# Side-chain swaps in a nanobody designed against an elicitin

The target is an elicitin from the Peronosporaceae.

Target sequence: MKTFAYAAAAAVACLATQTAAYDETTVCPSSETAKLLALAADPYLSSCQTASGYTFVPPSAYPTEAQVLLMCLTSDCYSLISDLLALDPSDCVIDFGTVKINVLELADSFLPNCTALGFSA

Starting nanobody, numbered sequentially along the chain: EVQLLESGGGEVQPGGSLRLSCAASGFTLSNYIMSWYRQAPGKQREWVSTILRTGRTVYAESVKGRFTISRDNAKNTLYLQMSSLRAEDTAVYYCAKHEFRITRDGTITYASAYWGQGTLVTVKP

The predicted pose of the binder on its target:
Amino acid sequence: MKTFAYAAAAAVACLATQTAAYDETTVCPSSETAKLLALAADPYLSSCQTASGYTFVPPSAYPTEAQVLLMCLTSDCYSLISDLLALDPSDCVIDFGTVKINVLELADSFLPNCTALGFSA
Amino acid sequence: EVQLLESGGGEVQPGGSLRLSCAASGFTLSNYIMSWYRQAPGKQREWVSTILRTGRTVYAESVKGRFTISRDNAKNTLYLQMSSLRAEDTAVYYCAKHEFRITRDGTITYASAYWGQGTLVTVKP
Repeated sequence: MKTFAYAAAAAVACLATQTAAYDETTVCPSSETAKLLALAADPYLSSCQTASGYTFVPPSAYPTEAQVLLMCLTSDCYSLISDLLALDPSDCVIDFGTVKINVLELADSFLPNCTALGFSA
Repeated sequence: EVQLLESGGGEVQPGGSLRLSCAASGFTLSNYIMSWYRQAPGKQREWVSTILRTGRTVYAESVKGRFTISRDNAKNTLYLQMSSLRAEDTAVYYCAKHEFRITRDGTITYASAYWGQGTLVTVKP
């Protein structure tokens, strides 16, 4: 069973992650960046970004705690993350210049983060 | 049956303080995620603060350090203590009770929020 953990983060990111669960160093092949082009056309992207204040394409950081909370309050963010997972992102980091983001980690952590904030049944 | 009644708004000078109240009825306030939102004339409703069922609090960056959300479970009442008020804080303030629906596949979705009627806060120029 996957252990859910909430890590307090600096202003750059606020997230719950498992210890050593995701590759934070191996740079993704360019084919992984192409998957984000499909997300740019996703019908839920605009509403989720507006409601949460978080930019997915391209990101400048992992989401803050406030951004995660606002995503958990927003139905379209659940749909967007489901669509992102359906693109089958790899366990690697994409280098966006100012930040390296493991897109699989970002997507996988969403529901556990919402559960930790009290959004579960 | 669920009702939220905001009060405590009014006129205040810059740098002043106000405490808003949201009296809840028809549900136990501490069992739900509760928020304050605000809406200035001609603008979209803006999130201000949330208190989780555990009592943990989260704030919009624009109010962090100046506003404090809290609740009194015995009175079934949510509060927003506002200090160091500025002209840009002028708005109608709403409390919100968040509710969620679970789809057939077990995904949690945001389904609705119950809103109060609002209380006006005016910070004089």

All structures and outcomes described here are computed predictions, and binding has not been measured.

(1) The first mutant changes binder Ile33 to Val in CDR1 and Thr109 to Ile in CDR3. Ile33 rests against target Phe119, while Thr109 only grazes target Ser75. The mutant ranks lower than the starting design, which remains the parent, the design on which further swaps are made. No reliable binding pose emerges, so contacts cannot explain the decline.

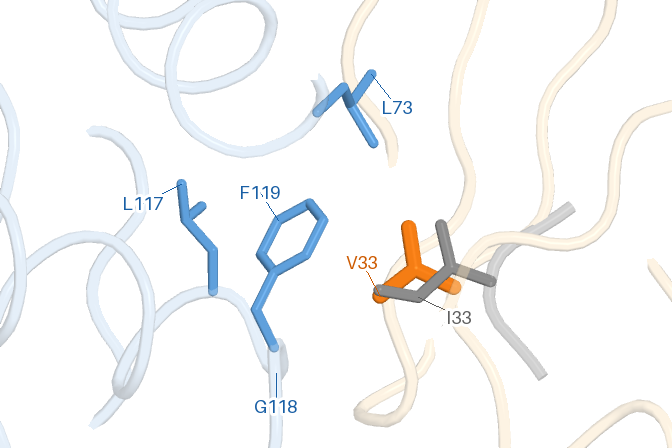
Binder Ile33 to Val near target Leu117, Gly118 and Phe119, with the old side chain gray, the new one orange and target residues blue. Here and below, any dashes link polar atoms that lie close in one sampled model; the description keeps to bonds found in a majority of the models.

(2) Binder Ile108 to Val is paired with Thr109 to Ile. Ile108 lies against target Tyr78 and Phe119, and Thr109 brushes target Ser75. This mutant ranks higher and becomes the parent. Val108 meets target Ser75 and Tyr78, Ile109 has no lasting contact, and binder Ile102 moves from target Ala121 to Tyr78. The smaller valine may help CDR3 settle around that tyrosine, although the two swaps' contributions cannot be separated.

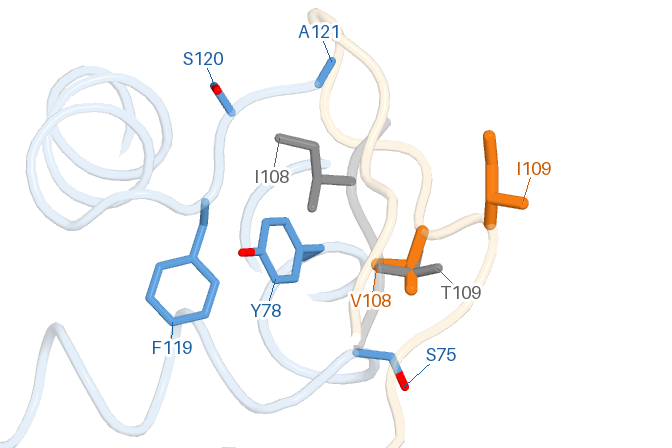
Binder Ile108 to Val and Thr109 to Ile, with target Ser75, Tyr78 and Phe119.

(3) Binder Asn31 to Ser in CDR1 and Ser112 to Asp in CDR3 replace two residues with no persistent target contact. Predicted binding is tighter, and both swaps pass into the parent. Neither new residue engages the target steadily, which leaves the gain unexplained by contacts.

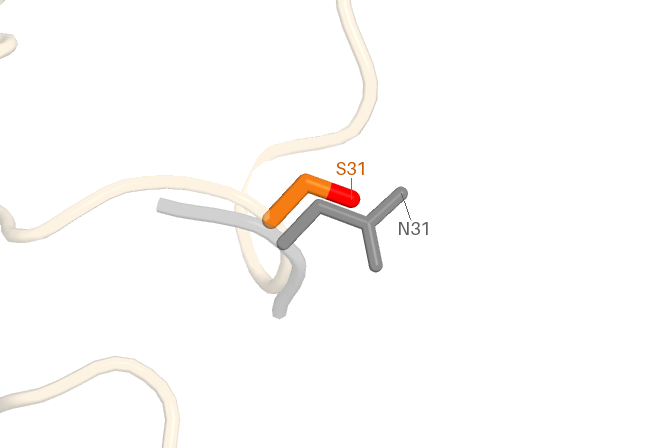
Binder Asn31 to Ser, with no target residue near enough to show.

(4) Two CDR3 swaps follow, Arg101 to Glu and Ala111 to Gly. Arg101 has no regular partner on the target, and Ala111 skims target Ser75. The mutant ranks far lower than the parent. In a shifted pose, Glu101 meets target Ala121, binder Phe100 reaches target Leu73 and Ser75, and binder Ile102 reaches target Phe119. The charge reversal may rearrange the loop unfavorably, but it is not tested alone.

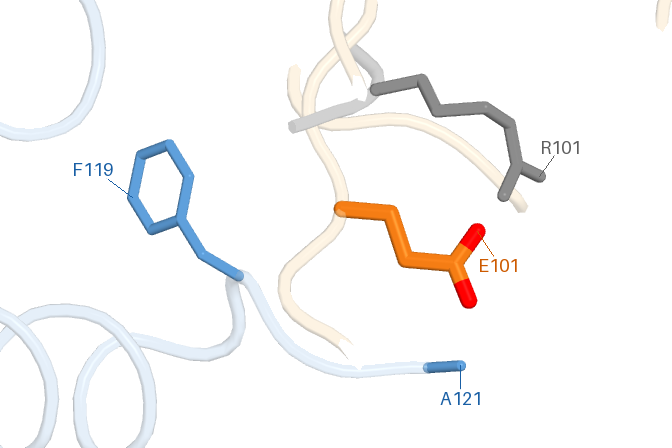
Binder Arg101 to Glu beside target Phe119 and Ala121.

(5) Binder Phe100 to Met and Ile102 to Met alter the CDR3 residues that touch target Phe119 and Tyr78, respectively. The pair is predicted to bind much more weakly and is dropped. Met100 still touches Phe119, but Met102 lies against target Ser120 and Ala121. Two flexible chains probably define the loop's surface less well than an aromatic ring and a branched side chain.

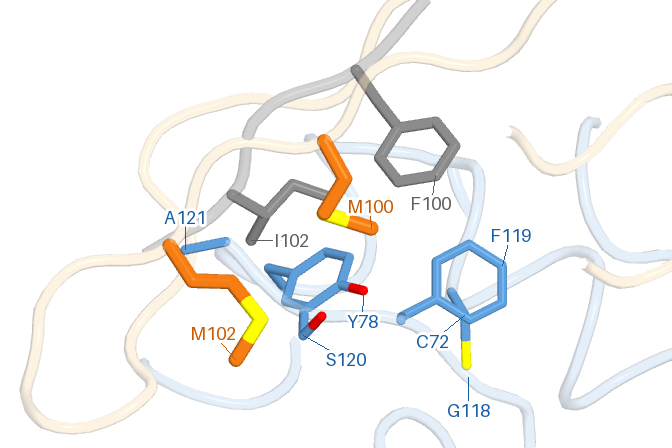
Binder Phe100 to Met and Ile102 to Met, with target Tyr78, Phe119, Ser120 and Ala121.

(6) This mutant combines binder Arg56 to Ser with the reversion Val108 to Ile. Arg56, in CDR2, forms a salt bridge with target Glu65, and Val108 contacts target Ser75 and Tyr78. It ranks far lower, so the parent stands. The nanobody cannot be placed with confidence. Serine cannot supply the salt bridge, a plausible cause, though the reversion may also contribute.

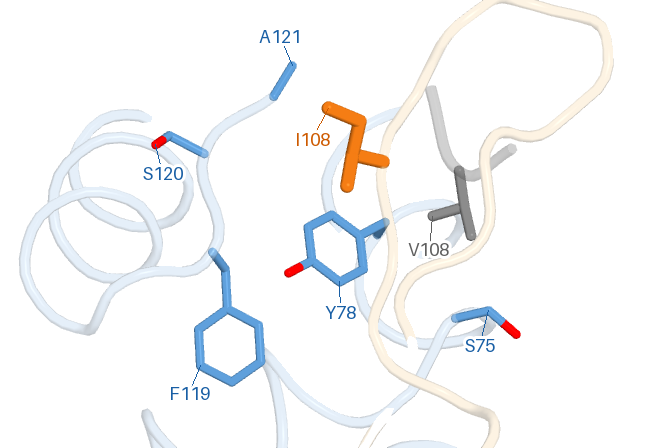
Binder Val108 to Ile, overlaid on the parent's pose, near target Ser75, Tyr78 and Phe119.

(7) Binder Thr50 to Phe in CDR2 accompanies Ile102 to Met. Thr50 sits against target Leu69, and Ile102 against target Tyr78. Much weaker binding is predicted, and neither swap is kept. There is no dependable pose to inspect. A phenyl ring may be too large for the space beside Leu69, but Met102, also present in mutant 5, could share the blame.

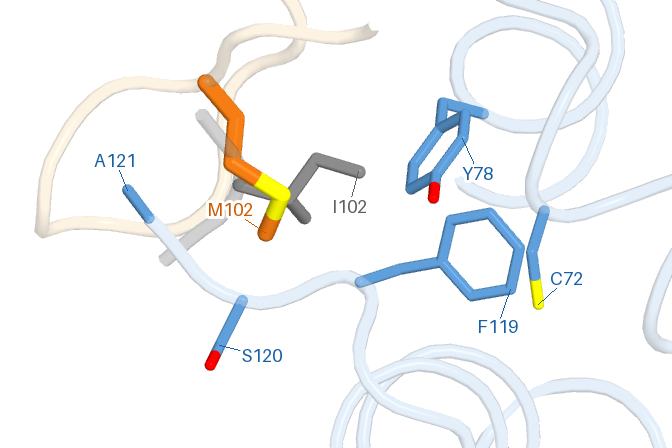
Binder Ile102 to Met among target Cys72, Tyr78, Phe119 and Ala121.

(8) The next swaps are binder Ile33 to Leu and, in CDR2, Leu52 to Pro. The original residues touch target Phe119 and Leu117, respectively. The result ranks far below the parent. Both contacts survive, while binder Val58 adds target Glu65 and binder Phe100 adds target Leu73, so the contacts do not account for the drop. Proline might strain the CDR2 backbone.

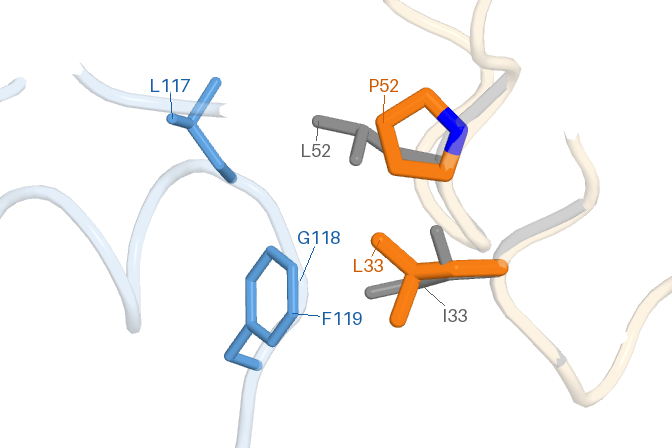
Binder Ile33 to Leu and Leu52 to Pro by target Leu117 and Phe119, with the parent overlaid on the mutant's pose.

(9) Binder Ile33 to Phe and Phe100 to Trp enlarge two side chains that both contact target Phe119. This mutant is predicted to bind far more weakly and is set aside. Phe33 spreads across target Leu69, Leu117, Gly118 and Phe119, and binder Val108 gains target Ala121, but Trp100 holds no stable contact. There may be too little room around Phe119 for both larger residues.

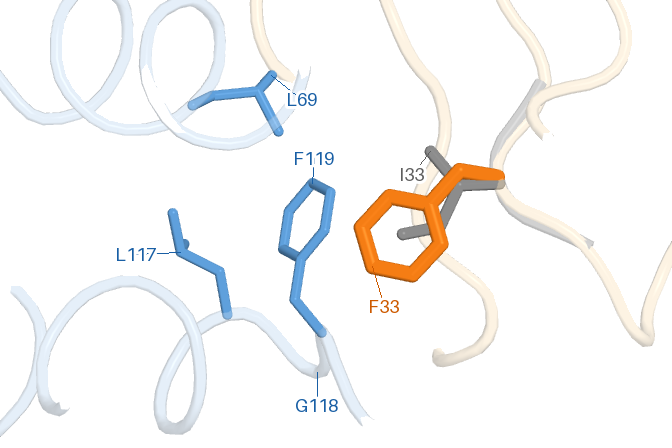
Binder Ile33 to Phe by target Leu69, Leu117 and Phe119, with the parent overlaid on the mutant's pose.

(10) Binder Phe100 to Trp is now paired with Gly106 to Leu, also in CDR3. Phe100 leans on target Phe119, and Gly106 lightly touches target Tyr78 and Leu111. The mutant ranks much lower, leaving the parent in place. Trp100 contacts Phe119 and hydrogen-bonds to its backbone, while Leu106 reaches target Ser82 and Leu111. These added contacts do not explain the loss; the extra bulk may disturb the loop's preferred shape.

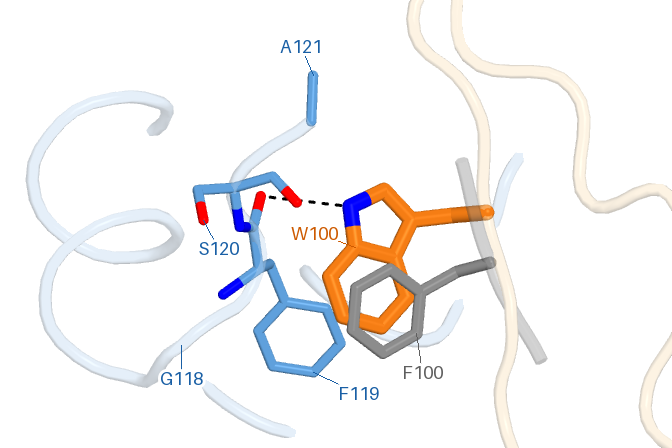
Binder Phe100 to Trp alongside target Gly118 through Ala121.

(11) In CDR3, Thr107 to Arg is combined with Ala111 to Gly. Thr107 has no consistent target contact, and Ala111 only just reaches target Ser75. Tighter binding is predicted, making this the new parent. Arg107 grazes target Leu111, and Gly111 skims target Leu73, Thr74 and Ser75. The firmer gains lie elsewhere: binder Tyr110 forms a backbone-to-backbone hydrogen bond with Ser75, binder Arg53 bonds to the backbone of target Ala121, and binder Val108 rests on that same alanine. The pair seems to act indirectly, perhaps by letting CDR3 lie closer to the target.

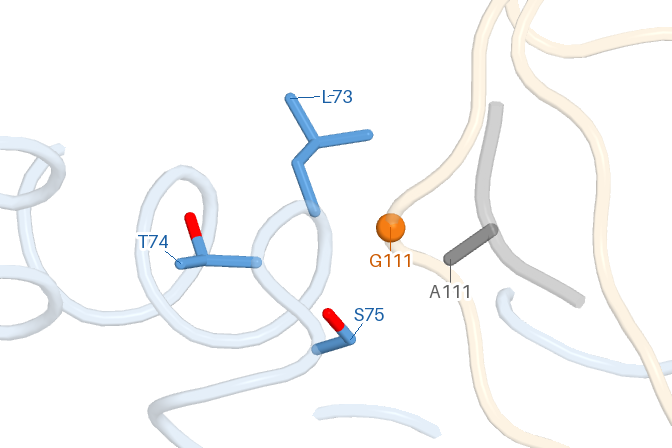
Binder Ala111 to Gly next to target Leu73, Thr74 and Ser75.

(12) Binder Thr50 to Phe is tried with Tyr110 to Trp. Thr50 contacts target Leu69, while Tyr110 lies against target Phe119 and hydrogen-bonds to the backbones of target Ser75 and Ser120. The mutant ranks far lower and is discarded. As with the earlier Phe50 mutant, no trustworthy pose is found. Either enlargement could crowd the interface.

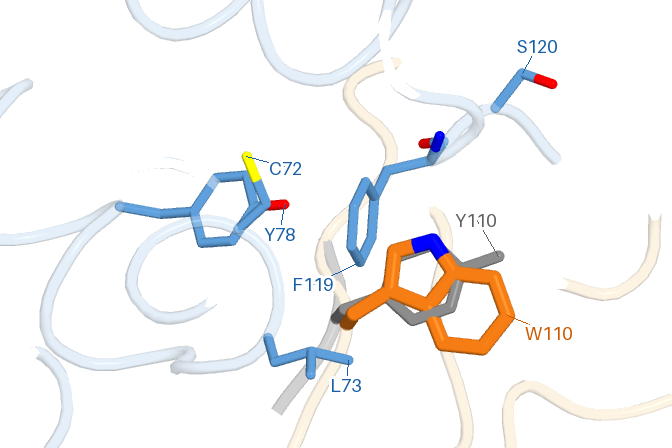
Binder Tyr110 to Trp among target Leu73, Tyr78, Phe119 and Ser120.

(13) Binder Ile33 to Met comes with Val58 to Glu in CDR2. Ile33 touches target Phe119, and Val58 covers target Ala66 and Leu69. Predicted binding is much weaker, and the parent is retained. The nanobody adopts a different pose, with Met33 on target Leu69 and Glu58 on target Leu70. A carboxylate probably suits this nonpolar patch poorly, especially beside target Glu65, although losing Ile33 may matter too.

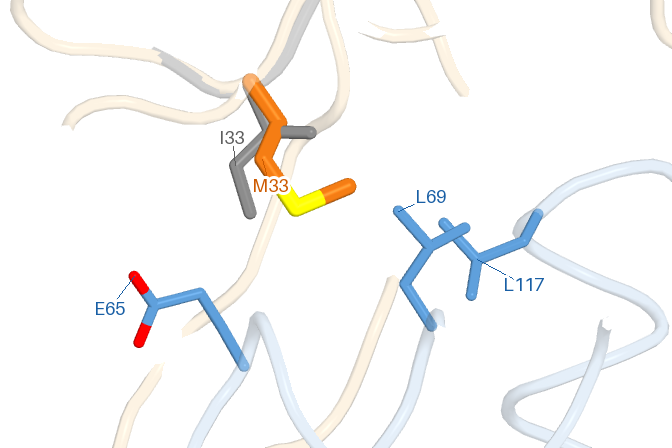
Binder Ile33 to Met near target Glu65, Leu69 and Leu117, with the parent overlaid on the mutant's pose.

(14) His98 to Ile and Tyr110 to Asn both fall in CDR3. His98 contacts target Leu73, and Tyr110 engages target Ser75, Phe119 and Ser120. This mutant ranks lower and is not carried forward. Ile98 keeps the Leu73 contact, but Asn110 has no steady partner. The pose shifts: despite new contacts with target Gly118 and Leu73, binder Trp47 loses target Leu69, binder Leu52 loses Phe119, and binder Arg53 loses its bond to the Ser120 backbone. This suggests that the tyrosine helps hold the wider interface in position.

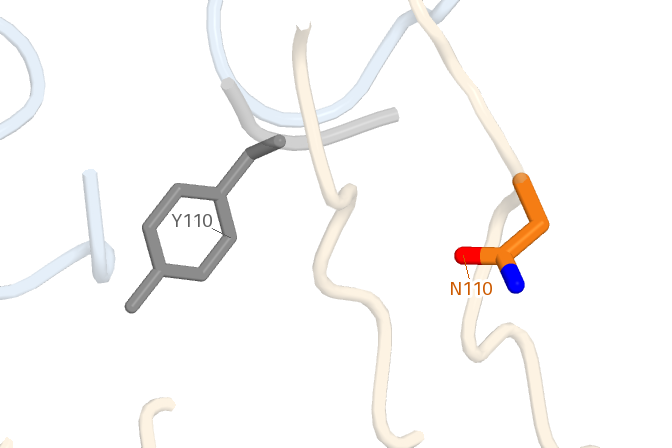
Binder Tyr110 to Asn, with the parent overlaid on the mutant's pose and no target residue near enough to show.

(15) Binder Val58 to Ile and Phe100 to Leu keep both sites hydrophobic. Val58 contacts target Ala66 and Leu69, and in this parent Phe100 rests on target Ala121. The mutant is predicted to bind more weakly, so the parent stays. Ile58 adds target Glu65, and Leu100 moves to target Ser75 and Tyr78 as the pose shifts. Binder Ile102 gains target Tyr78, Cys114 and a backbone bond with Phe119, but binder Leu52 leaves Phe119 and binder Arg53 loses hydrogen bonds to target Ser120 and Ala121. The CDR2 losses may outweigh the gains.

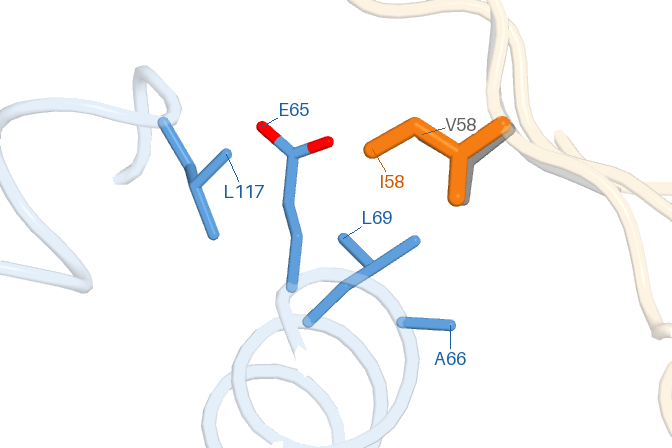
Binder Val58 to Ile facing target Glu65, Ala66 and Leu69.

(16) Binder Val108 to Trp is joined by Tyr110 to Leu. Val108 now sits against target Ser120 and Ala121, and Tyr110 links target Ser75, Phe119 and Ser120. The combination ranks far below the parent. Its placement on the target is uncertain. Tryptophan may overfill the valine's site, and leucine lacks the tyrosine's ring and hydroxyl, so either swap could be responsible.

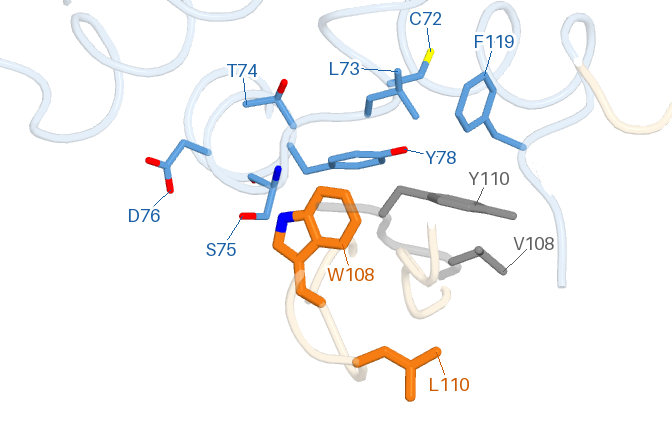
Binder Val108 to Trp and Tyr110 to Leu, overlaid on the parent's pose, near target Ser75, Tyr78 and Phe119.

(17) Binder Arg56 to Tyr and Tyr110 to Arg alter separate loops. Arg56 pairs with target Glu65, while Tyr110 contacts target Ser75, Phe119 and Ser120. Far weaker binding is predicted, and both swaps are dropped. No convincing pose results. Removing the salt bridge and the aromatic contact with Phe119 together probably costs the nanobody two anchors.

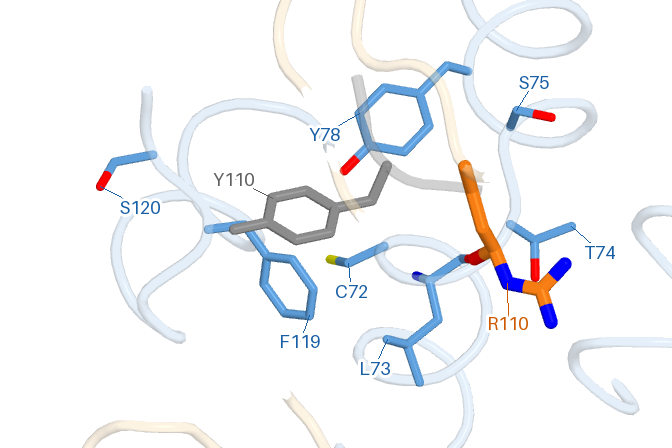
Binder Tyr110 to Arg among target Ser75, Tyr78, Phe119 and Ser120.

(18) Binder Val108 to Ile is combined with Gly111 to Leu. Val108 touches target Ser120 and Ala121, and Gly111 brushes target Leu73, Thr74 and Ser75. The mutant ranks about level with the parent, which is kept. In a shifted pose, the new leucine sits against those three residues and Ile108 meets target Ser75 and Tyr78. Binder Phe100 gains target Phe119 and binder Ile102 gains Tyr78, while binder Trp47, Leu52 and Arg53 lose the same contacts as in mutant 14. Gains and losses appear to cancel.

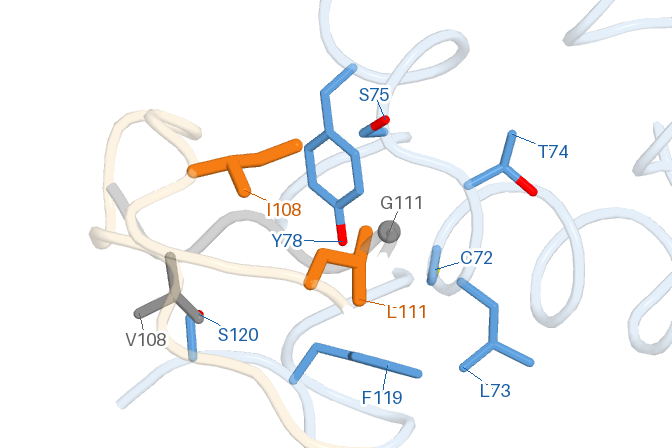
Binder Gly111 to Leu and Val108 to Ile, with target Leu73, Thr74, Ser75 and Tyr78.

The best design overall is mutant 11, which carries Asn31 to Ser, Thr107 to Arg, Ile108 to Val, Thr109 to Ile, Ala111 to Gly and Ser112 to Asp. It ranks far higher than the starting nanobody, and its interface is predicted with confidence.

Final sequence: EVQLLESGGGEVQPGGSLRLSCAASGFTLSSYIMSWYRQAPGKQREWVSTILRTGRTVYAESVKGRFTISRDNAKNTLYLQMSSLRAEDTAVYYCAKHEFRITRDGRVIYGDAYWGQGTLVTVKP

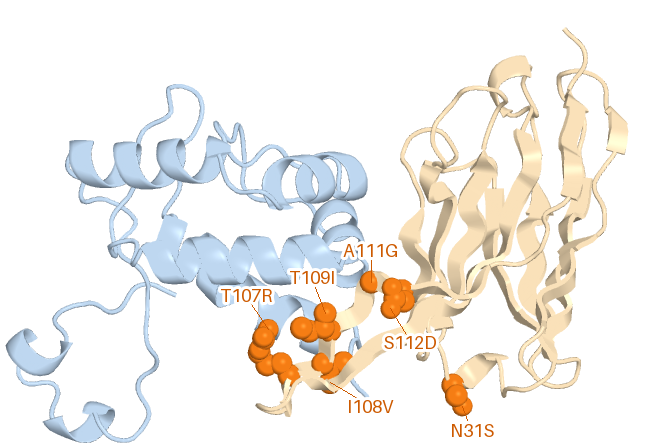
The final complex, with the target pale blue, the binder pale orange and side chains that differ from the start as orange spheres.

The predictions favor a binder that covers the target's helical surface from Glu65 to Tyr78 while holding its terminal loop, Leu117 to Ala121. On the helical side, binder Trp47, Thr50, Val58 and His98 cover the nonpolar patch of target Ala66, Leu69, Leu70 and Leu73. Compact, uncharged side chains appear to suit positions 50 and 58, with a positive Arg56 opposite target Glu65. At the terminal loop, hydrophobic binder Ile33 and Leu52 meet target Phe119, binder Phe100 and Val108 meet target Ala121, and binder Arg53 supplies hydrogen bonds. Binder Tyr110 joins the two regions through its ring and hydrogen bonds, while the neighboring Ile109 lies on target Ser75 and Tyr78.

The favored swaps leave the CDR2 contacts' side chains intact and mostly adjust CDR3 around Tyr110. Every mutant that replaces binder Ile33, Thr50, Arg56, Val58, Phe100, Ile102 or Tyr110 ranks lower, although paired swaps leave each residue's share uncertain. The predictions argue against large rings at binder positions 33, 50 and 108, proline at 52, and acidic residues at 58 and 101. Extra contacts alone are a poor guide, since several mutants gain them and are still predicted to bind more weakly.